Backbone pairing and a tryptophan: candidate binders for a RICIN domain

A tryptophan near the end of the target's chain dominates this site, a broad aromatic surface on an edge strand flanked by acidic residues. The target is a RICIN domain-containing protein from unclassified Streptomyces, and the binder is a 70-residue minibinder. RICIN domains are commonly associated with carbohydrate binding. Every structure and outcome below was computed, a prediction from a model's own scoring of the interface, and none was measured.

Target sequence: MKTHKRWAAVLGALAVGAGLMSGSSTPAVAHDASGPSPPAVVAQQFSLRLAGHPGQVANVRGASTENDAPVIQYDCGTADNELWRFVPKGIGYQIVAKSSGKCLNVRGGVGVGNPLIQYTCTAAGVDNDVWLPVWEPDRP
Starting design: MRRTLAFRNVREAARPDPEDASASGEPRRRGAPLGPNTVLEPTRVPSDDVSDEEAAAEFEALERHADRLR

Here is the predicted structure of the unmutated complex.
């Protein structure tokens, strides 16, 4: 049975139940609020390889520093517009381009045909600029 | 059993990418924009500012977080 990233599973963690009859609010709140905080990864820079496309990485087109610049697949190299760092946000990370300091972003929110761009990082994190590390099966 | 660490957007789009309908036989696709369902695998890049020990520790932190989110 897997626990999950549910932040609001606790019903009414509040002082209203001064006798706490309707909810052991303090222990339950800690349980639900225990969604994992991402550890800091501030010094390491990464390339982002495209699964299924060997030798291709995420690259900010033309090394642009502007919002809305497309993020493209490109041959792996050493330029700053192919280097990214990860900044904890919510339960995941914003992925920040070294060339611009801007975040990897799904243009216009998550939707069909929406490309990845760089865009000013949101302070609180939004669905289209926060990314989760996940395991995927990749066995030879 | 090996596992590969990757990044996915918090809210993934499950819709097919219509541009892939013509991907068969295409060259390396340099310059093609990435779509929202792209799976991105982080690879450490050596740096004079980060010791091997720090780099390993930070990558392990990513792996541990993926384990906790699983």
């Amino acid at each position: 049975m897997k626990t999950h990233k549910r932040w609001a599973a606790v019903l009414g963690a509040l002082a209203v139940g001064a006798g706490l009859m309707s909810g052991s609010s303090t222990p339950a709140v800690a349980h639900d609020a225990s969604g994992p905080s991402p550890p800091a990864v501030v010094a390491q820079q990464f390339s982002l390889r495209l699964a299924g496309h060997p030798g291709q990485v995420a690259n900010v087109r033309g090394a642009s520093t502007e919002n809305d610049a497309p993020v493209i697949q490109y041959d792996c190299g050493t330029a700053d517009n192919e280097l990214w760092r990860f900044v904890p946000k919510g339960i995941g990370y914003q992925i920040v381009a070294k060339s611009s300091g801007k975040c990897l972003n799904v243009r216009g929110g998550v939707g069909v045909g929406n490309p990845l761009i760089q865009y000013t990082c949101t302070a609180a994190g939004v669905d289209n600029d926060v990314w989760l590390p996940v395991w995927e099966p990749d066995r030879p | 059993m090996r596992r590969t660490l990757a990044f996915r957007n918090v809210r993934e789009a499950a819709r097919p990418d219509p541009e892939d309908a013509s991907a068969s036989g295409e060259p390396r696709r340099r310059g093609a924009p990435l779509g929202p369902n792209t799976v991105l695998e982080p690879t450490r890049v050596p740096s004079d500012d980060v010791s091997d020990e720090e780099a390993a520790a930070e990558f392990e932190a990513l792996e541990r977080h993926a384990d906790r989110l699983r």

The tryptophan is the target's W135. In the starting model, the binder's first strand (R3 to N9) paired with the target strand containing it, and the binder's F7 sat among the target's F86, Y93, I95 and W131. The binder's third strand paired with the target's S47 to A51. Its second helix lay over the proline-rich loop (P36 to P39) and a hydrophobic patch including F46 and Y93. Each candidate was compared with the template, the best design so far; all changes are in the binder.

1. Candidate 1 carried A13E, on the first helix. Under this variant, interaction with the target was predicted to be unaffected, and the template stayed as it was. Neither A13 nor E13 held a steady contact with the target. The added negative charge probably mattered little because the position faces away from the interface.

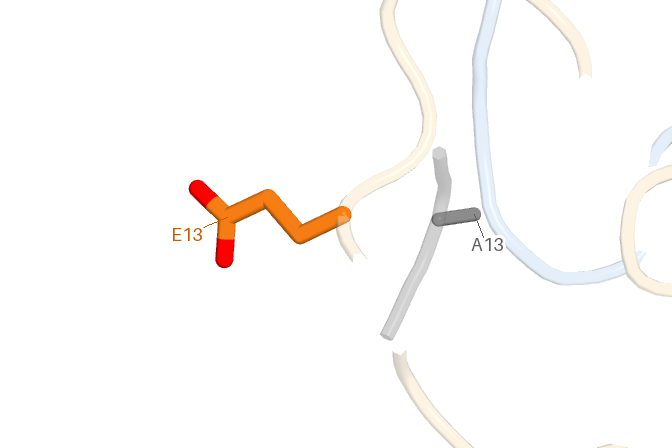
Close-up of A13E, with the old binder laid onto the new pose and no target residue close enough to be drawn; the old side chain is gray, the new one orange and the target's residues blue. Dashes in these pictures mark polar contacts in a single prediction; the text goes by what most predictions agree on, which may be fewer bonds.

2. Candidate 2 combined V39D, on the third strand, with H65A, on the second helix. The read on the pair was probably no real difference in affinity, and the template was kept. D39 held the backbone pairing with the target's A51 but brought its negative charge near the target's E136. A65 kept only P133, losing the proline loop and a hydrogen bond to the backbone of I91. These apparent losses did not register in the prediction.

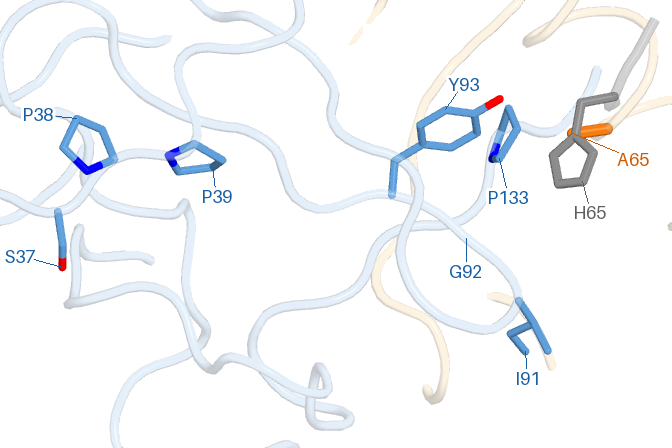
Close-up of H65A, with the target's S37, P38, P39, I91, G92, Y93 and P133.

3. Candidate 3 carried R11A, on the first helix. The variant was predicted to engage the target as strongly as the template did, so the template was unchanged. R11 had formed a salt bridge with the target's D127 and packed against V110; A11 kept only V110. The salt bridge therefore seemed to add little to predicted binding.

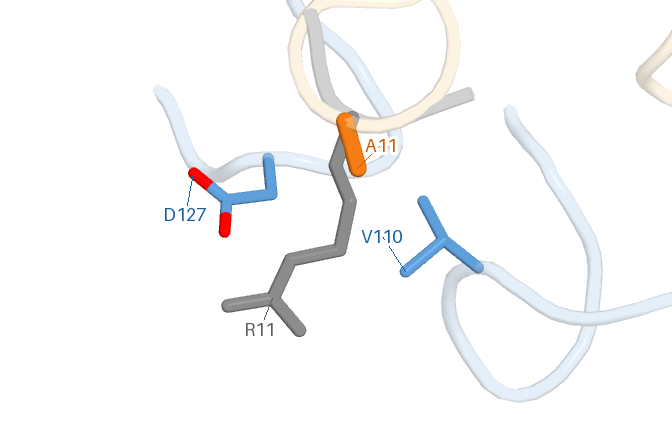
Close-up of R11A, with the target's V110 and D127.

4. Candidate 4 combined E58H and L69M, both on the second helix. Predicted binding was unaffected, and neither change was carried forward. E58 had made hydrogen bonds to the target's backbone at V42, A43 and Q44; H58 kept only packing on Q44. M69 still touched L132 but no longer P133. The pair was apparently tolerated despite the lost hydrogen bonds.

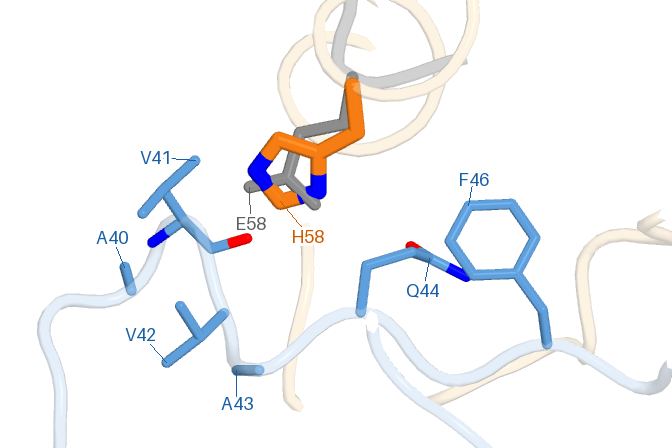
Close-up of E58H, with the target's A40, V41, V42, A43, Q44 and F46.

5. Candidate 5 carried R68K, on the second helix. Under this variant, interaction was predicted to be unaffected, and the template kept R68. Both side chains rested on the target's P36. Lysine also preserved the positive charge and much of the length, which probably explains the small effect.

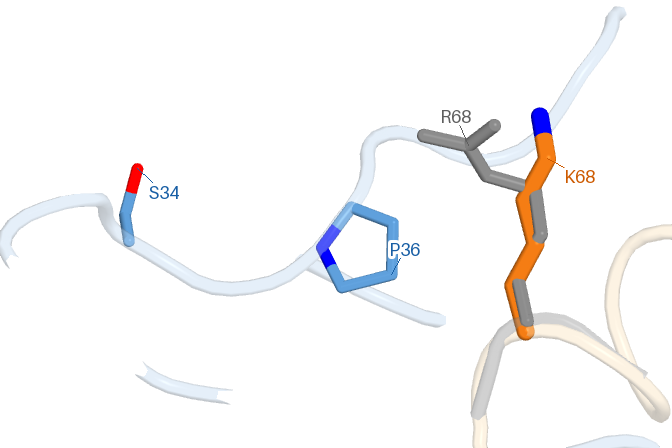
Close-up of R68K, with the target's S34 and P36.

6. Candidate 6 carried M1Q, at the very start of the chain. The read was probably a gain in affinity, and M1Q entered the template. Neither M1 nor Q1 held a steady target contact. A salt bridge appeared between the binder's E41 and the target's R49, but the same bridge had appeared with R68K without any predicted benefit. The contacts leave this gain unexplained.

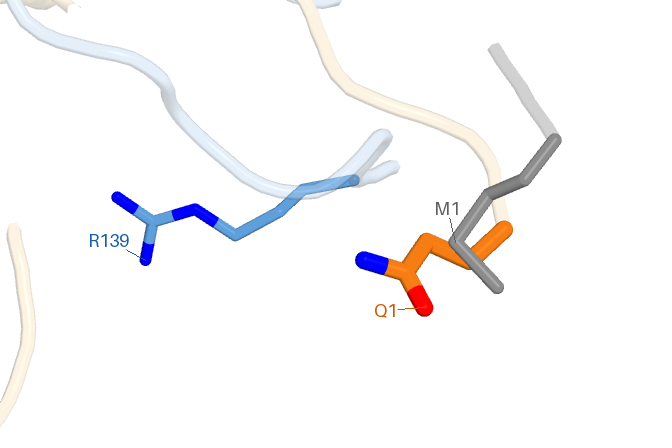
Close-up of M1Q, with the target's R139.

7. Candidate 7 carried A6G, on the first strand. The variant was predicted to engage the target about as strongly as the template did, and A6 was retained. G6 kept the backbone pairing with the target's V134 but lost the small methyl contact with E136. Since the pairing needs no side chain, its survival may account for the result.

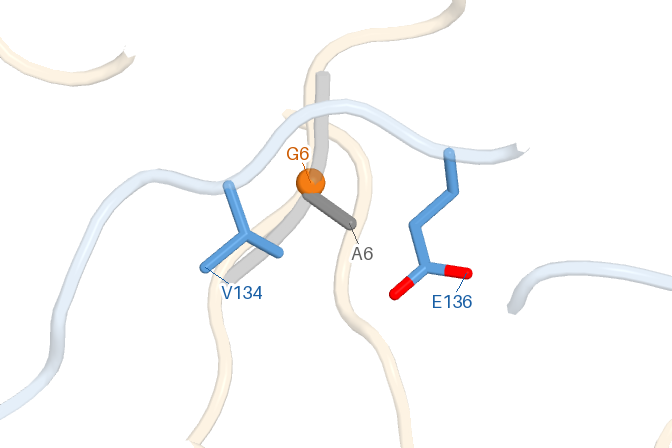
Close-up of A6G, with the target's V134 and E136.

8. Candidate 8 combined L34M, in a loop, with L62A, on the second helix. Predicted binding suffered badly, and the template was retained. M34 reproduced every contact of L34, including those with the target's L50, V71 and L116. L62 had packed on V41, F46, F86 and Y93, whereas A62 made only slight contact with Y93 and P133. The lost hydrophobic bulk at 62 is the likelier cause, though the changes were not separated.

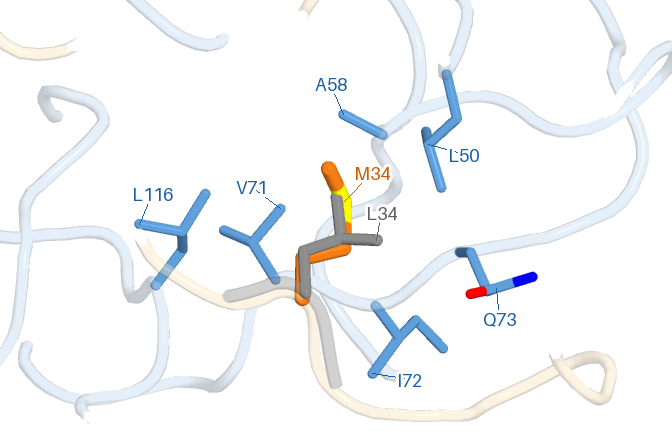
Close-up of L34M, with the target's L50, A58, V71, I72, Q73 and L116.

9. Candidate 9 combined E58K and A61L, both on the second helix. Under this pair, interaction was predicted to be disfavoured, and the template stood. K58 packed on the target's Q44 and F46 without the backbone hydrogen bonds of E58. L61 gave up P39 for a marginal contact with Y93. H58 had also lost those hydrogen bonds without a predicted penalty, so that loss alone is not a sufficient explanation.

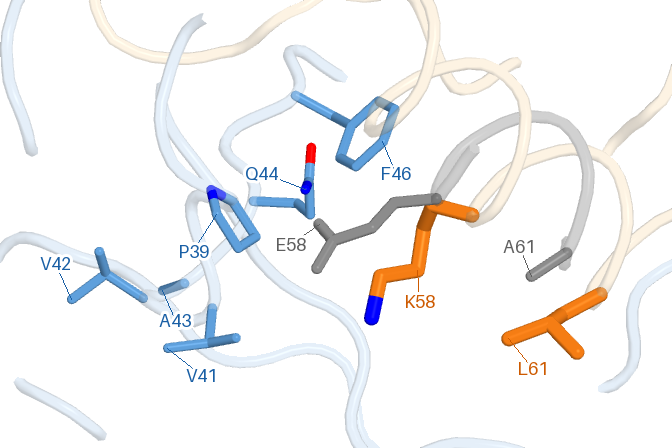
Close-up of E58K and A61L, with the target's P39, V41, V42, A43, Q44 and F46.

10. Candidate 10 combined V45L, in a loop, with A61F, on the second helix. The read was probably a loss in affinity, and neither change was kept. V45 had bonded through its backbone to the target's Q44 and Q45 and packed on Q45, F46, S47 and L83; L45 kept only L83. F61 again exchanged P39 for Y93. Extra bulk may have disturbed the fit, but the pair does not show at which position.

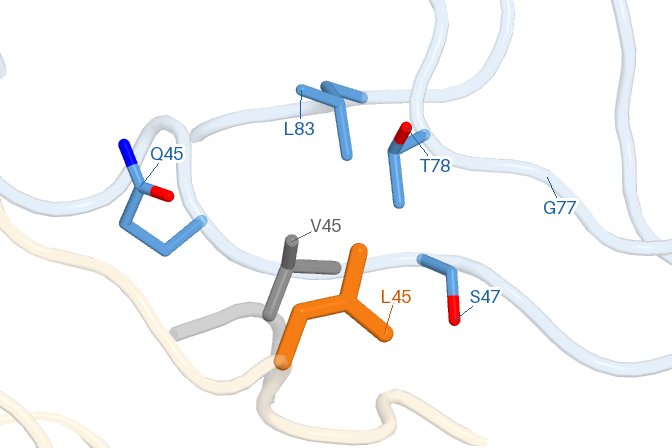
Close-up of V45L, with the old binder laid onto the new pose and the target's Q45, S47, G77, T78 and L83.

11. Candidate 11 combined E63D and R68Q, on the second helix. The variant was predicted to engage the target less strongly than the template did, so both changes were dropped. D63 still packed on the target's W135, while Q68 lost P36. A salt bridge between the binder's R8 and the target's E136 also disappeared. Loss of positive charge at 68 may have contributed, since lysine had been tolerated there.

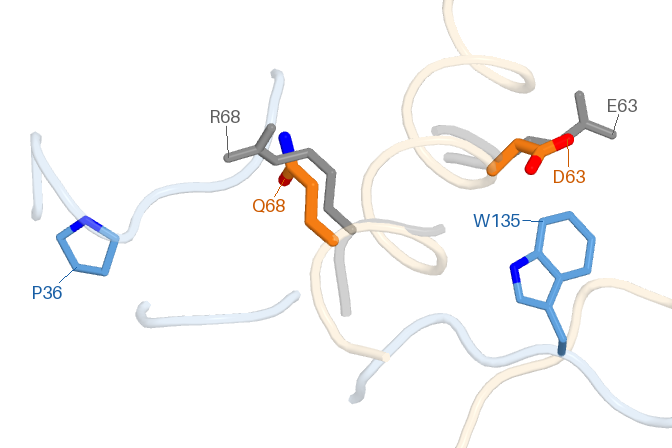
Close-up of R68Q and E63D, with the target's P36 and W135.

12. Candidate 12 combined E58I and A66L, on the second helix. Predicted binding suffered greatly, and the template was unchanged. I58 packed on the target's A40, V41 and Q44 but could not replace the hydrogen bonds of E58. L66 kept the contacts of A66 with P133, V134 and W135. Similar losses had accompanied E58H without a penalty, so the contacts do not explain the size of this drop.

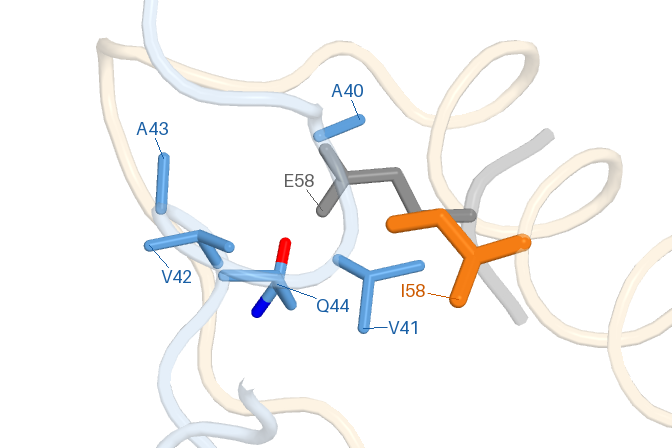
Close-up of E58I, with the target's A40, V41, V42, A43 and Q44.

13. Candidate 13 carried S22L, in the loop after the first helix. Under this variant, interaction was predicted to be unaffected, and S22 remained in the template. Neither residue held a steady target contact, so the added hydrophobic side chain probably had nothing on the target to engage.

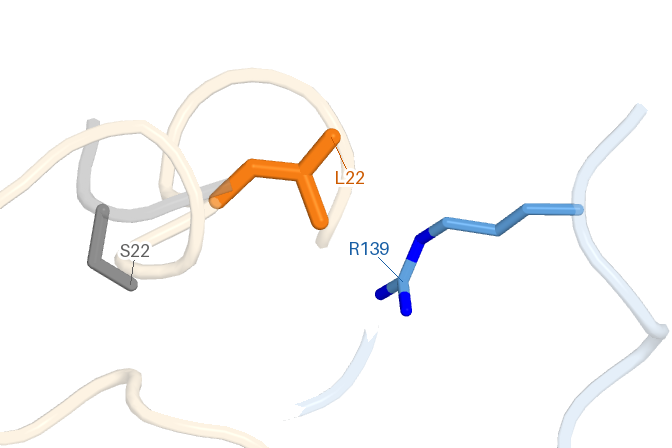
Close-up of S22L, with the old binder laid onto the new pose and the target's R139.

14. Candidate 14 combined L5S, on the first strand, with L62Q, on the second helix. The read was probably a large loss in affinity, and the template was kept. L5 had packed on the target's P133 and W135, and L62 on V41, F46, F86 and Y93. The model gave no reliable placement for the variant, so its new contacts cannot be described. Polar side chains probably suit these two hydrophobic positions poorly, though their effects were not separated.

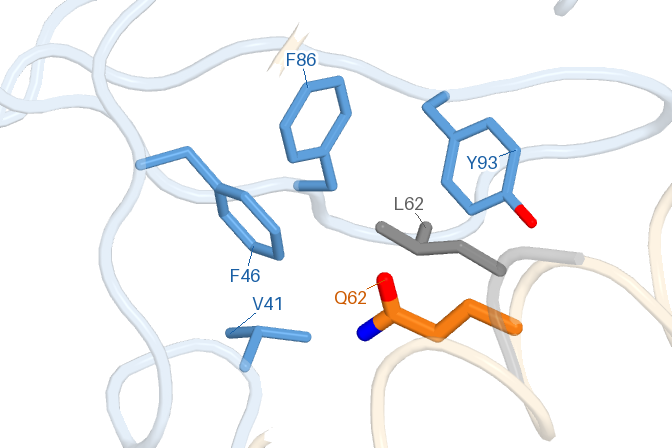
Close-up of L62Q, with the target's V41, F46, F86 and Y93.

15. Candidate 15 combined R3L, on the first strand, with A32V, on the second. The variant was predicted to engage the target more strongly than the template did, and both changes joined M1Q in the template. L3 still packed on the target's W135, and V32 kept its backbone pairing with Q73. The binder's R2 also gained a backbone pairing with D138. An uncharged, hydrophobic side chain may suit W135 better, but the gain belongs to the pair.

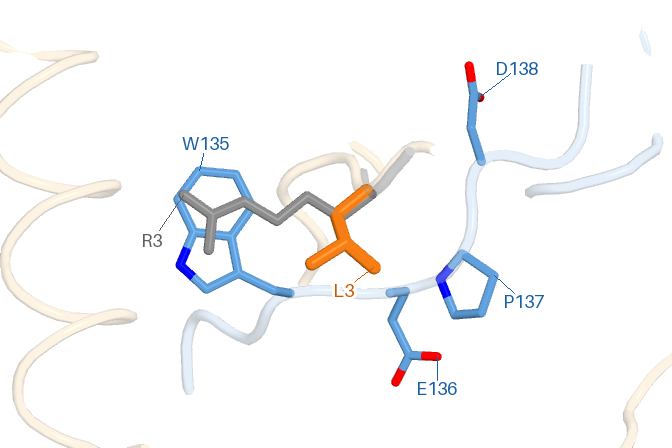
Close-up of R3L, with the target's W135, E136, P137 and D138.

16. Candidate 16 combined V39Y, on the third strand, with R68N, on the second helix. Predicted binding suffered, and the template kept V39 and R68. Y39 held the backbone pairing with the target's A51 and its packing on E136, but no longer packed on A51. N68 lost the already slight contact with P36. The larger aromatic ring may fit poorly beside small A51, although R68N could also have contributed.

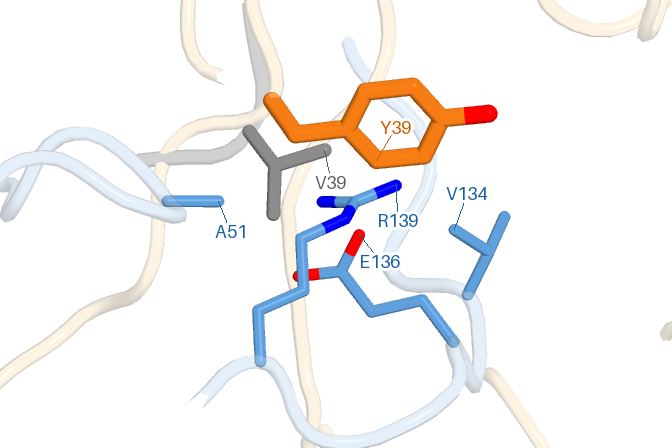
Close-up of V39Y, with the target's A51, V134, E136 and R139.

17. Candidate 17 carried E41D, on the third strand. Under this variant, interaction was predicted to be disfavoured, and E41 was retained. D41 kept the backbone pairing and salt bridge with the target's R49, as well as packing on A51. It even relieved a like-charge approach to D138. The contacts therefore do not explain the loss; only the shorter side chain is evident.

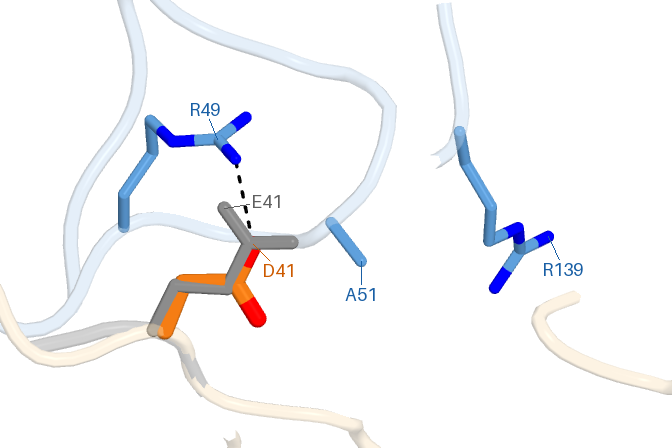
Close-up of E41D, with the target's R49, A51 and R139.

18. Candidate 18 combined T4V, on the first strand, with E12A, on the first helix. The read was probably a gain in affinity, and both changes entered the template. V4 kept the backbone pairing with the target's E136 and packing on D138. A12 lost only a faint contact with V110, while the binder's L3 gained packing on E136. Lower polarity at position 4 may have helped, but the two changes were not tested apart.

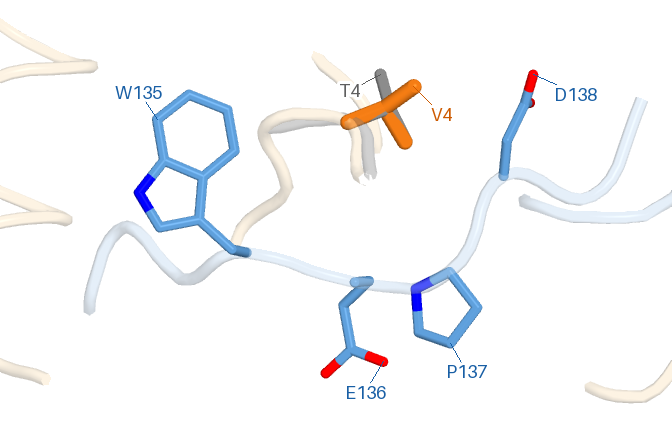
Close-up of T4V, with the target's W135, E136, P137 and D138.

The best design overall was this last template, carrying M1Q, R3L, T4V, E12A and A32V. It was predicted to bind far better than the starting design.

Final design: QRLVLAFRNVRAAARPDPEDASASGEPRRRGVPLGPNTVLEPTRVPSDDVSDEEAAAEFEALERHADRLR

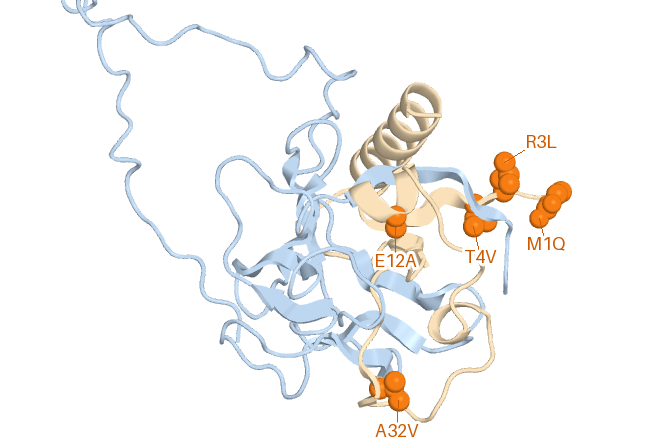
The whole final complex, with the target in pale blue, the binder in pale orange and the side chains that differ from the start as orange spheres.

For this target, the predictions favor a binder strand paired along W135 and its neighbours, with hydrophobic side chains facing the tryptophan. Leucine at 3 and valine at 4 appeared in improved pairs, while L5 was lost only in a pair that fared far worse. F7, never varied, fills the aromatic pocket in the final model.

On the second helix, position 62 appears to need a large hydrophobic side chain: alanine and glutamine both accompanied severe predicted losses, each alongside another change. Small residues look safer at 61, where leucine and phenylalanine both appeared in weaker pairs. Position 68 tolerated lysine, but glutamine and asparagine appeared in weaker pairs, so a long, positively charged side chain is the cautious choice.

On the third strand, the predictions favor glutamate over aspartate at 41, the clearest lesson because that change was tested alone. Valine remains sensible at 39, where tyrosine came with a loss. At 58, glutamate is a reasonable default, but histidine's tolerance shows that its hydrogen bonds are not strictly required.

Positions 13 and 22 offered little leverage, and the salt bridge from R11 seemed dispensable. The main things to avoid are polar replacements in the hydrophobic core and added bulk at tightly packed positions. Where changes were paired, testing them singly would be the next way to sharpen these lessons.